Mutations in a minibinder against an HTH iclR-type domain-containing protein

The starting design is an 85-residue minibinder that does not settle into any reliable position on its target, an HTH iclR-type domain-containing protein from an Actinomycetota bacterium. All structures here are predicted, and every statement about binding is computed from their interfaces rather than measured.

Target: MSRGHGRNQRRAVELLAADERAREEGLPPAALRRALGLDRSNARRLVRSLIARGDLEWATDAETGAPHVKLTFWTCLRVVMQRERYRDEPEPVKRYP

Starting design: SSKYKVLLILILKGYEFVLVLDEEKDKYLLLMRRVGKKGKEIPLPEGYDYTVLSFPSPKKASEEEEEEFIKLIKEYIEEVVEQLQ

Backbone model:
């Protein structure tokens, strides 16, 4: 068992929750792999384990049809709540017109 | 014409939270403001000062999933309010 597997699972979830676009669209698997510094075999294994665990799901790019991975609804909610709980001050709200 | 479905309104310790589904963008927003003296018809979303949470909604959710989601949001609001004290 890789000693870095749990760390990479957390890093993957954090990357996919990093901003509104990543949460809405997810990332191509290759982009996630590159960001984590993993080879293809280890990245595939990581994604498969996260899907099996219920943290990730497959999605498709609306324009190209290309596969993306993204957080499931419950994982996204949990991670976003955790990030907001630990902020020192609230993020400024974009005021709508 | 409203594009927002209101799922929860909660006033707690001087703060008003509203949970909405933006049906146009398919995302949930948890909005917050300090309660005014006569806040009746507060415009969505511009009448609120903070977006506490913003995240995509699933395409479909059962009634049971929505109820569980709302329960978790209520618990989260209680935590946020405690930190604002």
């Amino acid at each position: 068992m890789s000693r870095g597997h749990g760390r990479n699972q957390r890093r993957a979830v954090e990357l996919l929750a990093a901003d509104e676009r990543a949460r809405e669209e997810g990332l191509p698997p290759a982009a996630l792999r590159r960001a984590l510094g993993l080879d293809r075999s280890n990245a595939r294994r990581l994604v498969r384990s996260l899907i099996a665990r219920g943290d990730l799901e497959w999605a498709t790019d609306a324009e190209t049809g290309a596969p993306h991975v993204k957080l499931t609804f419950w994982t996204c909610l949990r991670v976003v709540m955790q990030r907001e709980r630990y902020r020192d001050e609230p993020e400024p709200v974009k005021r709508y017109p | 014409s409203s594009k927002y479905k209101v799922l929860l309104i909660l006033i707690l310790k001087g703060y008003e939270f509203v949970l909405v589904l933006d049906e146009e963008k398919d995302k949930y927003l948890l909005l917050m403001r300090r309660v005014g003296k006569k806040g009746k018809e507060i415009p969505l979303p511009e009448g609120y000062d903070y977006t506490v949470l913003s995240f995509p909604s699933p395409k479909k959710a059962s009634e049971e999933e929505e109820e569980e989601f709302i329960k978790l949001i209520k618990e989260y609001i209680e935590e946020v309010v405690e930190q604002l004290q």

Mutations always refer to the binder. Each variant is made from the running best and compared with it.

(1) The variant p.Glu46Ala/p.Tyr76Phe alters a loop and helix 1, where the uncertain starting pose leaves neither residue with assignable contacts. It is predicted to boost binding and becomes the running best. Ala46 has no lasting partner, while Phe76 lies against the target's Met81, Glu84 and Arg85. A ring without a hydroxyl may suit the methionine and the charged residues' hydrocarbon stems, although the two mutations are not separated here.

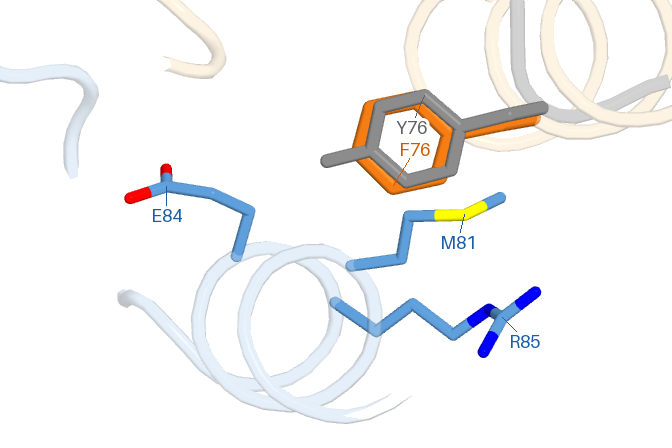
The p.Tyr76Phe site beside target Met81, Glu84 and Arg85, with the old side chain gray, the new one orange and target residues blue. Dashes in these pictures mark polar contacts in a single prediction; a bond that most other predictions lack is treated as absent in the text.

(2) In p.Pro56Ile/p.Glu68Phe, the strand 4 proline rests on target Arg23 and the helix 1 glutamate on target Trp74. A weaker binder is expected, and the pair is dropped. Ile56 meets Glu24 instead, and Phe68 stays on Trp74. Binder Lys27 gains a salt bridge to Glu24, but binder Leu53 loses target Glu84. Either mutation could be responsible.

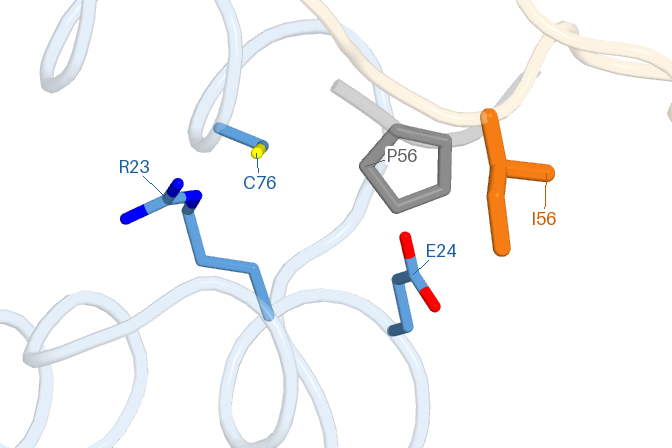
The p.Pro56Ile site with target Arg23, Glu24 and Cys76.

(3) Leu72, in helix 1, sits against target Trp74 before p.Leu72Gln. This mutation is predicted to diminish binding sharply and is discarded. No reliable pose remains, probably because a polar amide is a poor substitute for leucine against the indole ring.

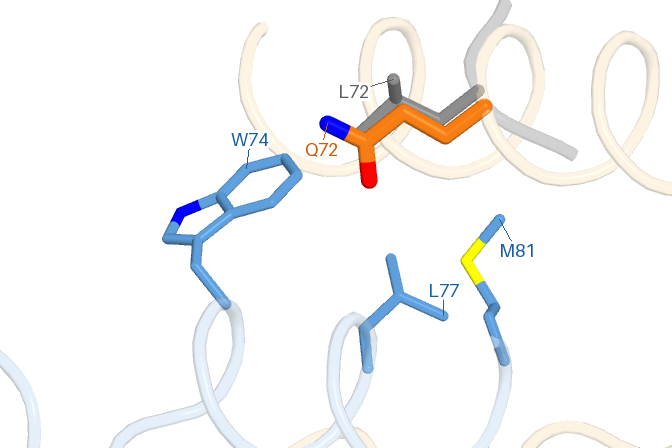
The p.Leu72Gln variant laid onto the earlier pose, with target Trp74, Leu77 and Met81.

(4) The mutation p.Phe69Leu replaces a helix 1 ring that touches target Phe73, Trp74 and Leu77. The variant is expected to be a much stronger binder and takes over as the running best. Leu69 has the same partners, so the contacts alone do not explain the gain. A smaller hydrophobic side chain may fit more comfortably among them.

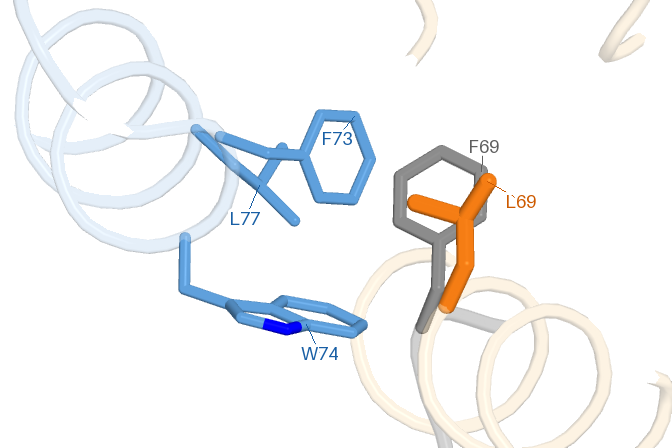
The p.Phe69Leu site with target Phe73, Trp74 and Leu77.

(5) Next, p.Leu69Glu changes the same position, still facing target Phe73, Trp74 and Leu77. Predicted binding is greatly diminished, and Leu69 stays. The binder no longer docks convincingly, plausibly because this nonpolar patch cannot compensate for burying a carboxylate.

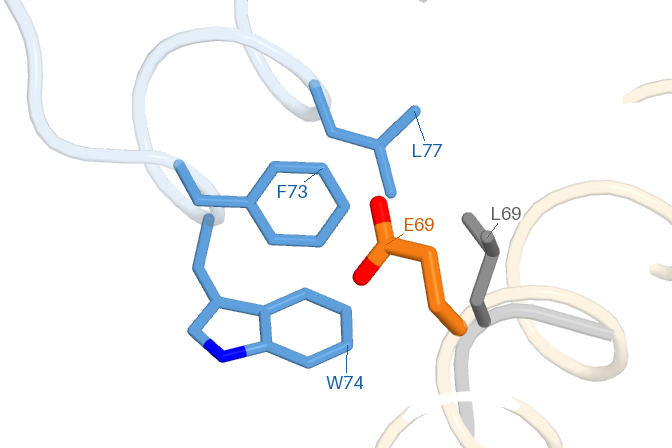
The p.Leu69Glu variant laid onto the earlier pose, with target Phe73, Trp74 and Leu77.

(6) The pair p.Pro56Ser/p.Phe76Met replaces the proline lying on target Arg23 and Glu24 and the ring lying on Met81, Glu84 and Arg85. A far weaker binder is expected, so neither mutation is kept. The binder adopts a different pose, with Ser56 lacking a stable partner and Met76 on target Phe73 and Trp74. Losing either rigid side chain might loosen the original arrangement.

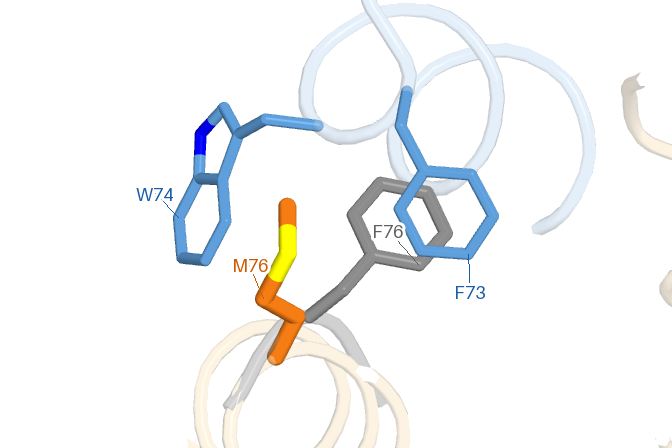
The p.Phe76Met site with target Phe73 and Trp74, the old binder laid onto the new pose.

(7) In p.Lys27His/p.Leu53Ala, the strand 3 lysine forms a salt bridge with target Glu20, and the strand 4 leucine contacts target Val80 and Met81. The pair is predicted to diminish binding severely and is set aside. Placement becomes uncertain. Histidine is mostly uncharged and alanine covers little surface, so either loss could contribute.

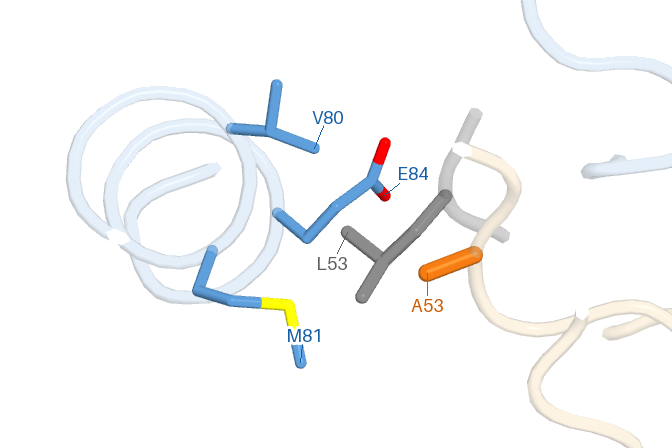
The p.Leu53Ala site with target Val80, Met81 and Glu84.

(8) The mutation p.Tyr50Phe removes the hydroxyl from a strand 4 residue touching target Val93. Predicted binding is essentially unchanged, and the running best stands. In a shifted pose, Phe50 meets target Pro90 and Glu91. Binder Pro45 reaches Val93 and Tyr96, and binder Asp49 forms a backbone hydrogen bond with Val93. The hydroxyl seems dispensable at this stage, and the added contacts bring no evident benefit.

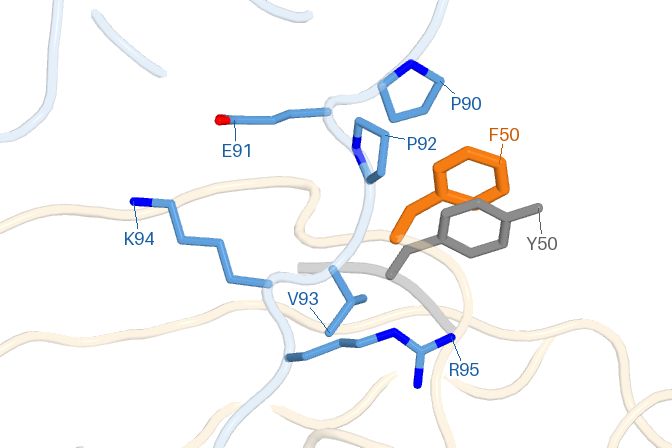
The p.Tyr50Phe site with the target segment from Pro90 to Arg95.

(9) Pro58, a loop residue on target Phe73, is replaced in p.Pro58Ile. The variant is expected to bind about as well and is not adopted. Ile58 touches both Phe73 and Trp74, while binder Leu69 loses target Leu77, so gain and loss may cancel.

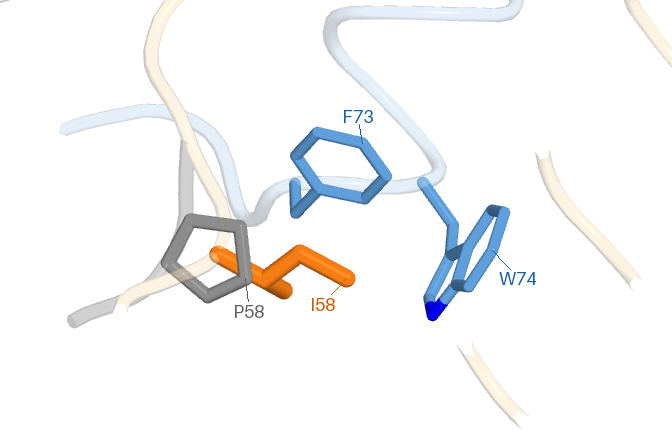
The p.Pro58Ile site with target Phe73 and Trp74.

(10) Two helix 1 residues change in p.Leu69Tyr/p.Phe76Ser: the leucine on target Phe73, Trp74 and Leu77, and the phenylalanine on Met81, Glu84 and Arg85. Binding is predicted to diminish markedly, and both are rejected. The model finds no dependable pose. Tyrosine may crowd a site that prefers leucine to phenylalanine, and serine removes a broad nonpolar surface, but their effects cannot be separated.

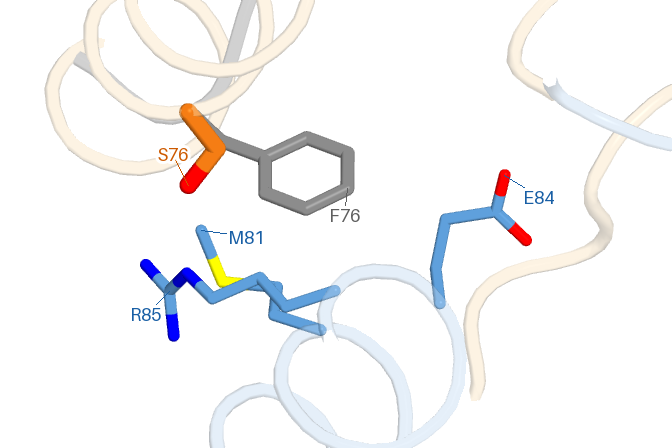
The p.Phe76Ser site, with the variant laid onto the earlier pose beside target Met81, Glu84 and Arg85.

(11) The variant p.Lys27Val/p.Val52Ala alters the lysine paired with target Glu20 and a strand 4 valine resting on target Glu84. It is expected to be a much weaker binder and is not retained. Its position is unresolved. Lost charge pairing, reduced packing or alanine's lower preference for strands could each play a part.

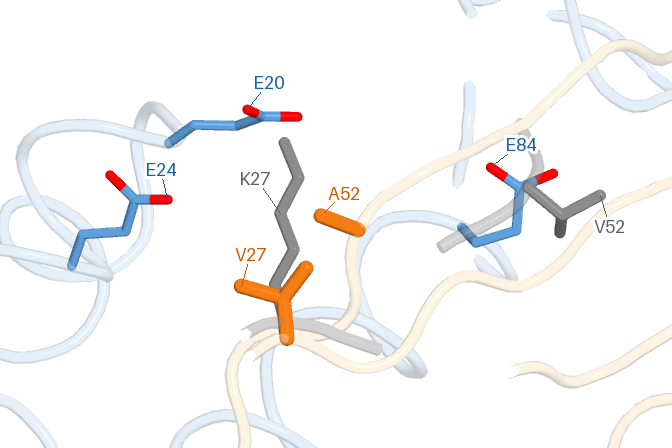
The p.Lys27Val/p.Val52Ala variant laid onto the earlier pose, with target Glu20, Glu24 and Glu84.

(12) With p.Pro58Leu, the loop proline on target Phe73 changes again. Little difference in binding is predicted, and Pro58 remains. Leu58 contacts Phe73 and Trp74, while binder Leu69 loses Leu77. The pose shifts: binder Asp49 and Thr51 form backbone hydrogen bonds with target Val93 and Glu91, respectively, and binder Tyr50 meets Pro90. Position 58 appears to tolerate larger aliphatic residues without profiting from them.

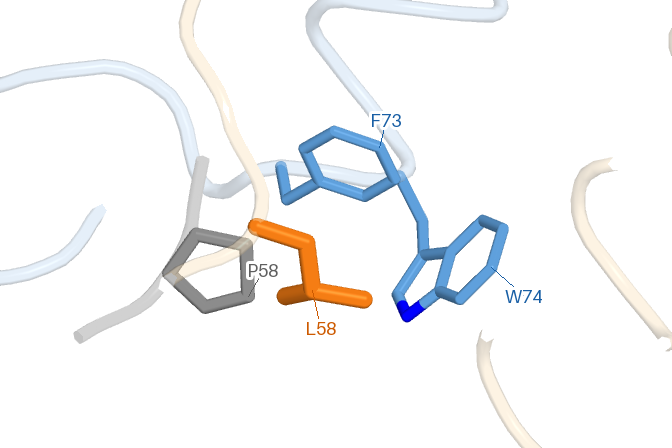
The p.Pro58Leu site with target Phe73 and Trp74.

(13) The pair p.Tyr50Val/p.Phe76Leu removes the rings touching target Val93 and the Met81, Glu84 and Arg85 patch. A considerably weaker binder is expected, and the running best is unchanged. The binder sits differently, with Val50 on target Val80 and Glu84 and Leu76 on Phe73. As with Met76, this hints that hydrophobicity alone is insufficient at position 76, although a second mutation again clouds the inference.

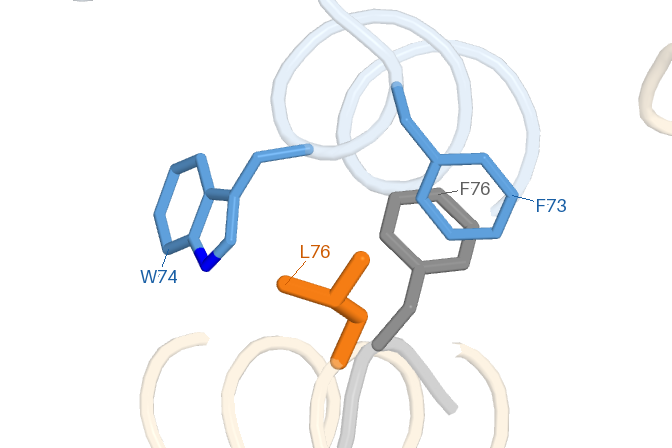
The p.Phe76Leu site with target Phe73 and Trp74, the old binder laid onto the new pose.

(14) The mutation p.Ile73Val shortens a helix 1 residue that only grazes target Leu77. It is predicted to leave binding about level and is not carried forward. Val73 brushes target Met81, and the pose shifts, giving binder Asp49, Tyr50 and Thr51 the same new contacts as in variant 12. This marginal side chain probably contributes little at either size.

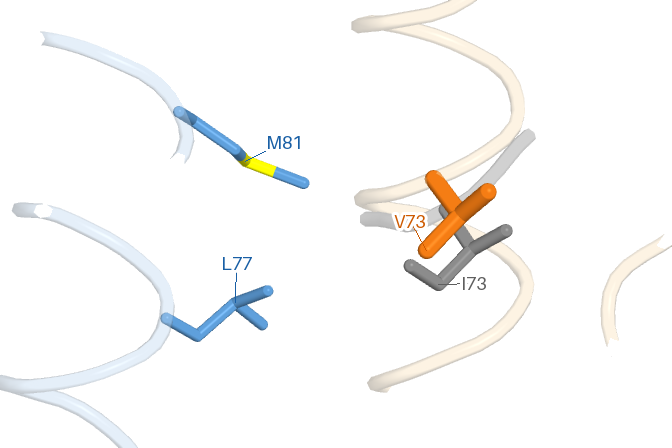
The p.Ile73Val site with target Leu77 and Met81.

(15) In p.Ala46Glu/p.Gln83Lys, the loop alanine has no consistent partner, and the helix 1 glutamine hydrogen-bonds to the backbone of target Arg85. The pair is predicted to boost binding and becomes the running best. Lys83 bonds to the backbone of Arg87, and Glu46 lightly touches Arg95. Binder Pro45 also rests on Arg95, Tyr48 and Asp49 hydrogen-bond to it through their backbones, and Leu69 loses Trp74 and Leu77. Lysine's longer reach and an acid near Arg95 may both help secure the target's tail, but neither is tested alone.

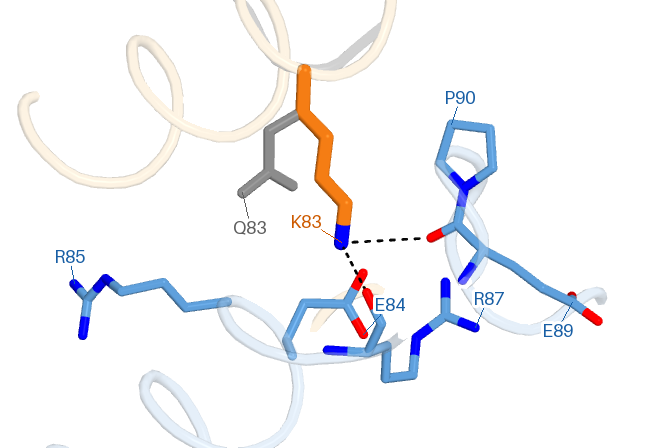
The p.Gln83Lys site with target Glu84, Arg85, Arg87, Glu89 and Pro90.

(16) The variant p.Phe55Tyr/p.Pro56Trp enlarges neighbouring strand 4 residues, the first against target Phe73, Leu77 and Val80, the second against Arg23 and Glu24. Predicted binding is drastically diminished, and the pair is discarded. No credible pose survives, perhaps because a hydroxyl enters a nonpolar site, because tryptophan is too bulky, or both.

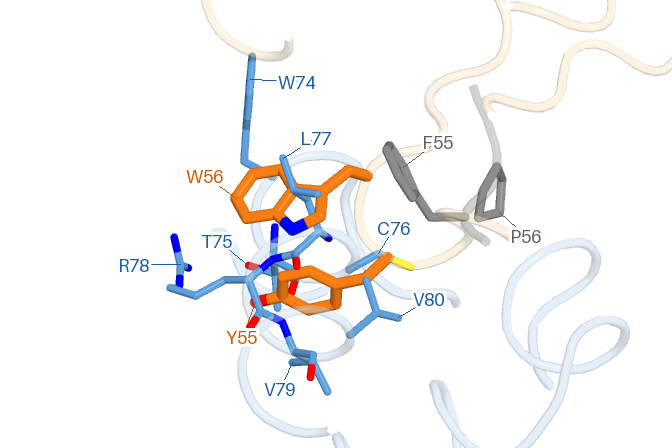
The p.Phe55Tyr/p.Pro56Trp variant laid onto the earlier pose, with the target segment from Trp74 to Val80.

The best design overall is variant 15, which has a confidently modelled interface and is expected to be a far stronger binder than the start. Because Glu46 is restored, its net change is p.Phe69Leu/p.Tyr76Phe/p.Gln83Lys.

Final design: SSKYKVLLILILKGYEFVLVLDEEKDKYLLLMRRVGKKGKEIPLPEGYDYTVLSFPSPKKASEEEEEELIKLIKEFIEEVVEKLQ

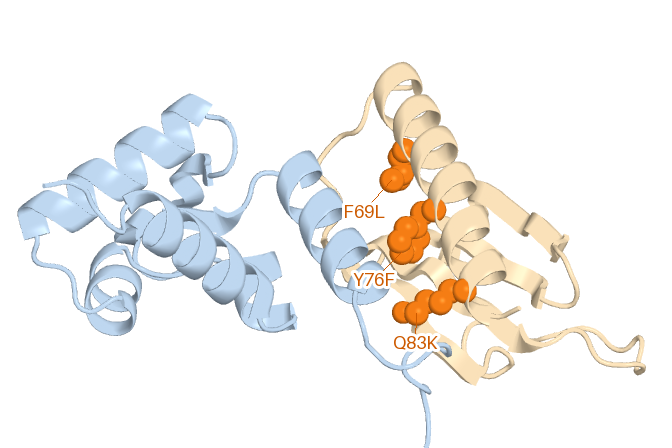
The whole final complex, with the target pale blue, the binder pale orange and side chains that differ from the start as orange spheres.

Against this target, the predictions favor nonpolar cover for the helical surface formed by Phe73, Trp74, Leu77, Val80 and Met81, supplied by binder Leu53, Phe55, Leu69, Leu72 and Phe76. Single mutations give the clearest evidence: position 69 does best with leucine, ahead of phenylalanine and glutamate, and position 72 prefers leucine to glutamine. Paired mutations suggest keeping phenylalanine at 76, facing target Met81, Glu84 and Arg85, and compact proline at 56, facing Arg23 and Glu24.

Around this core, the predictions favor polar partners. Binder Asp49 and Thr51 pair with the backbone of target Arg95 and Val93, with the Tyr50 ring alongside. Binder Ser54 hydrogen-bonds to Glu20 and Arg23, Glu79 forms a salt bridge with Arg85, and Lys83 reaches the Arg87 backbone. Binder positions 58 and 73 accept the aliphatic replacements tried, without gain. The changes to avoid are charge or polarity at 69 and 72 and, less certainly, replacing Lys27, trimming Val52, Leu53 or Phe76, and enlarging Phe55 or Pro56.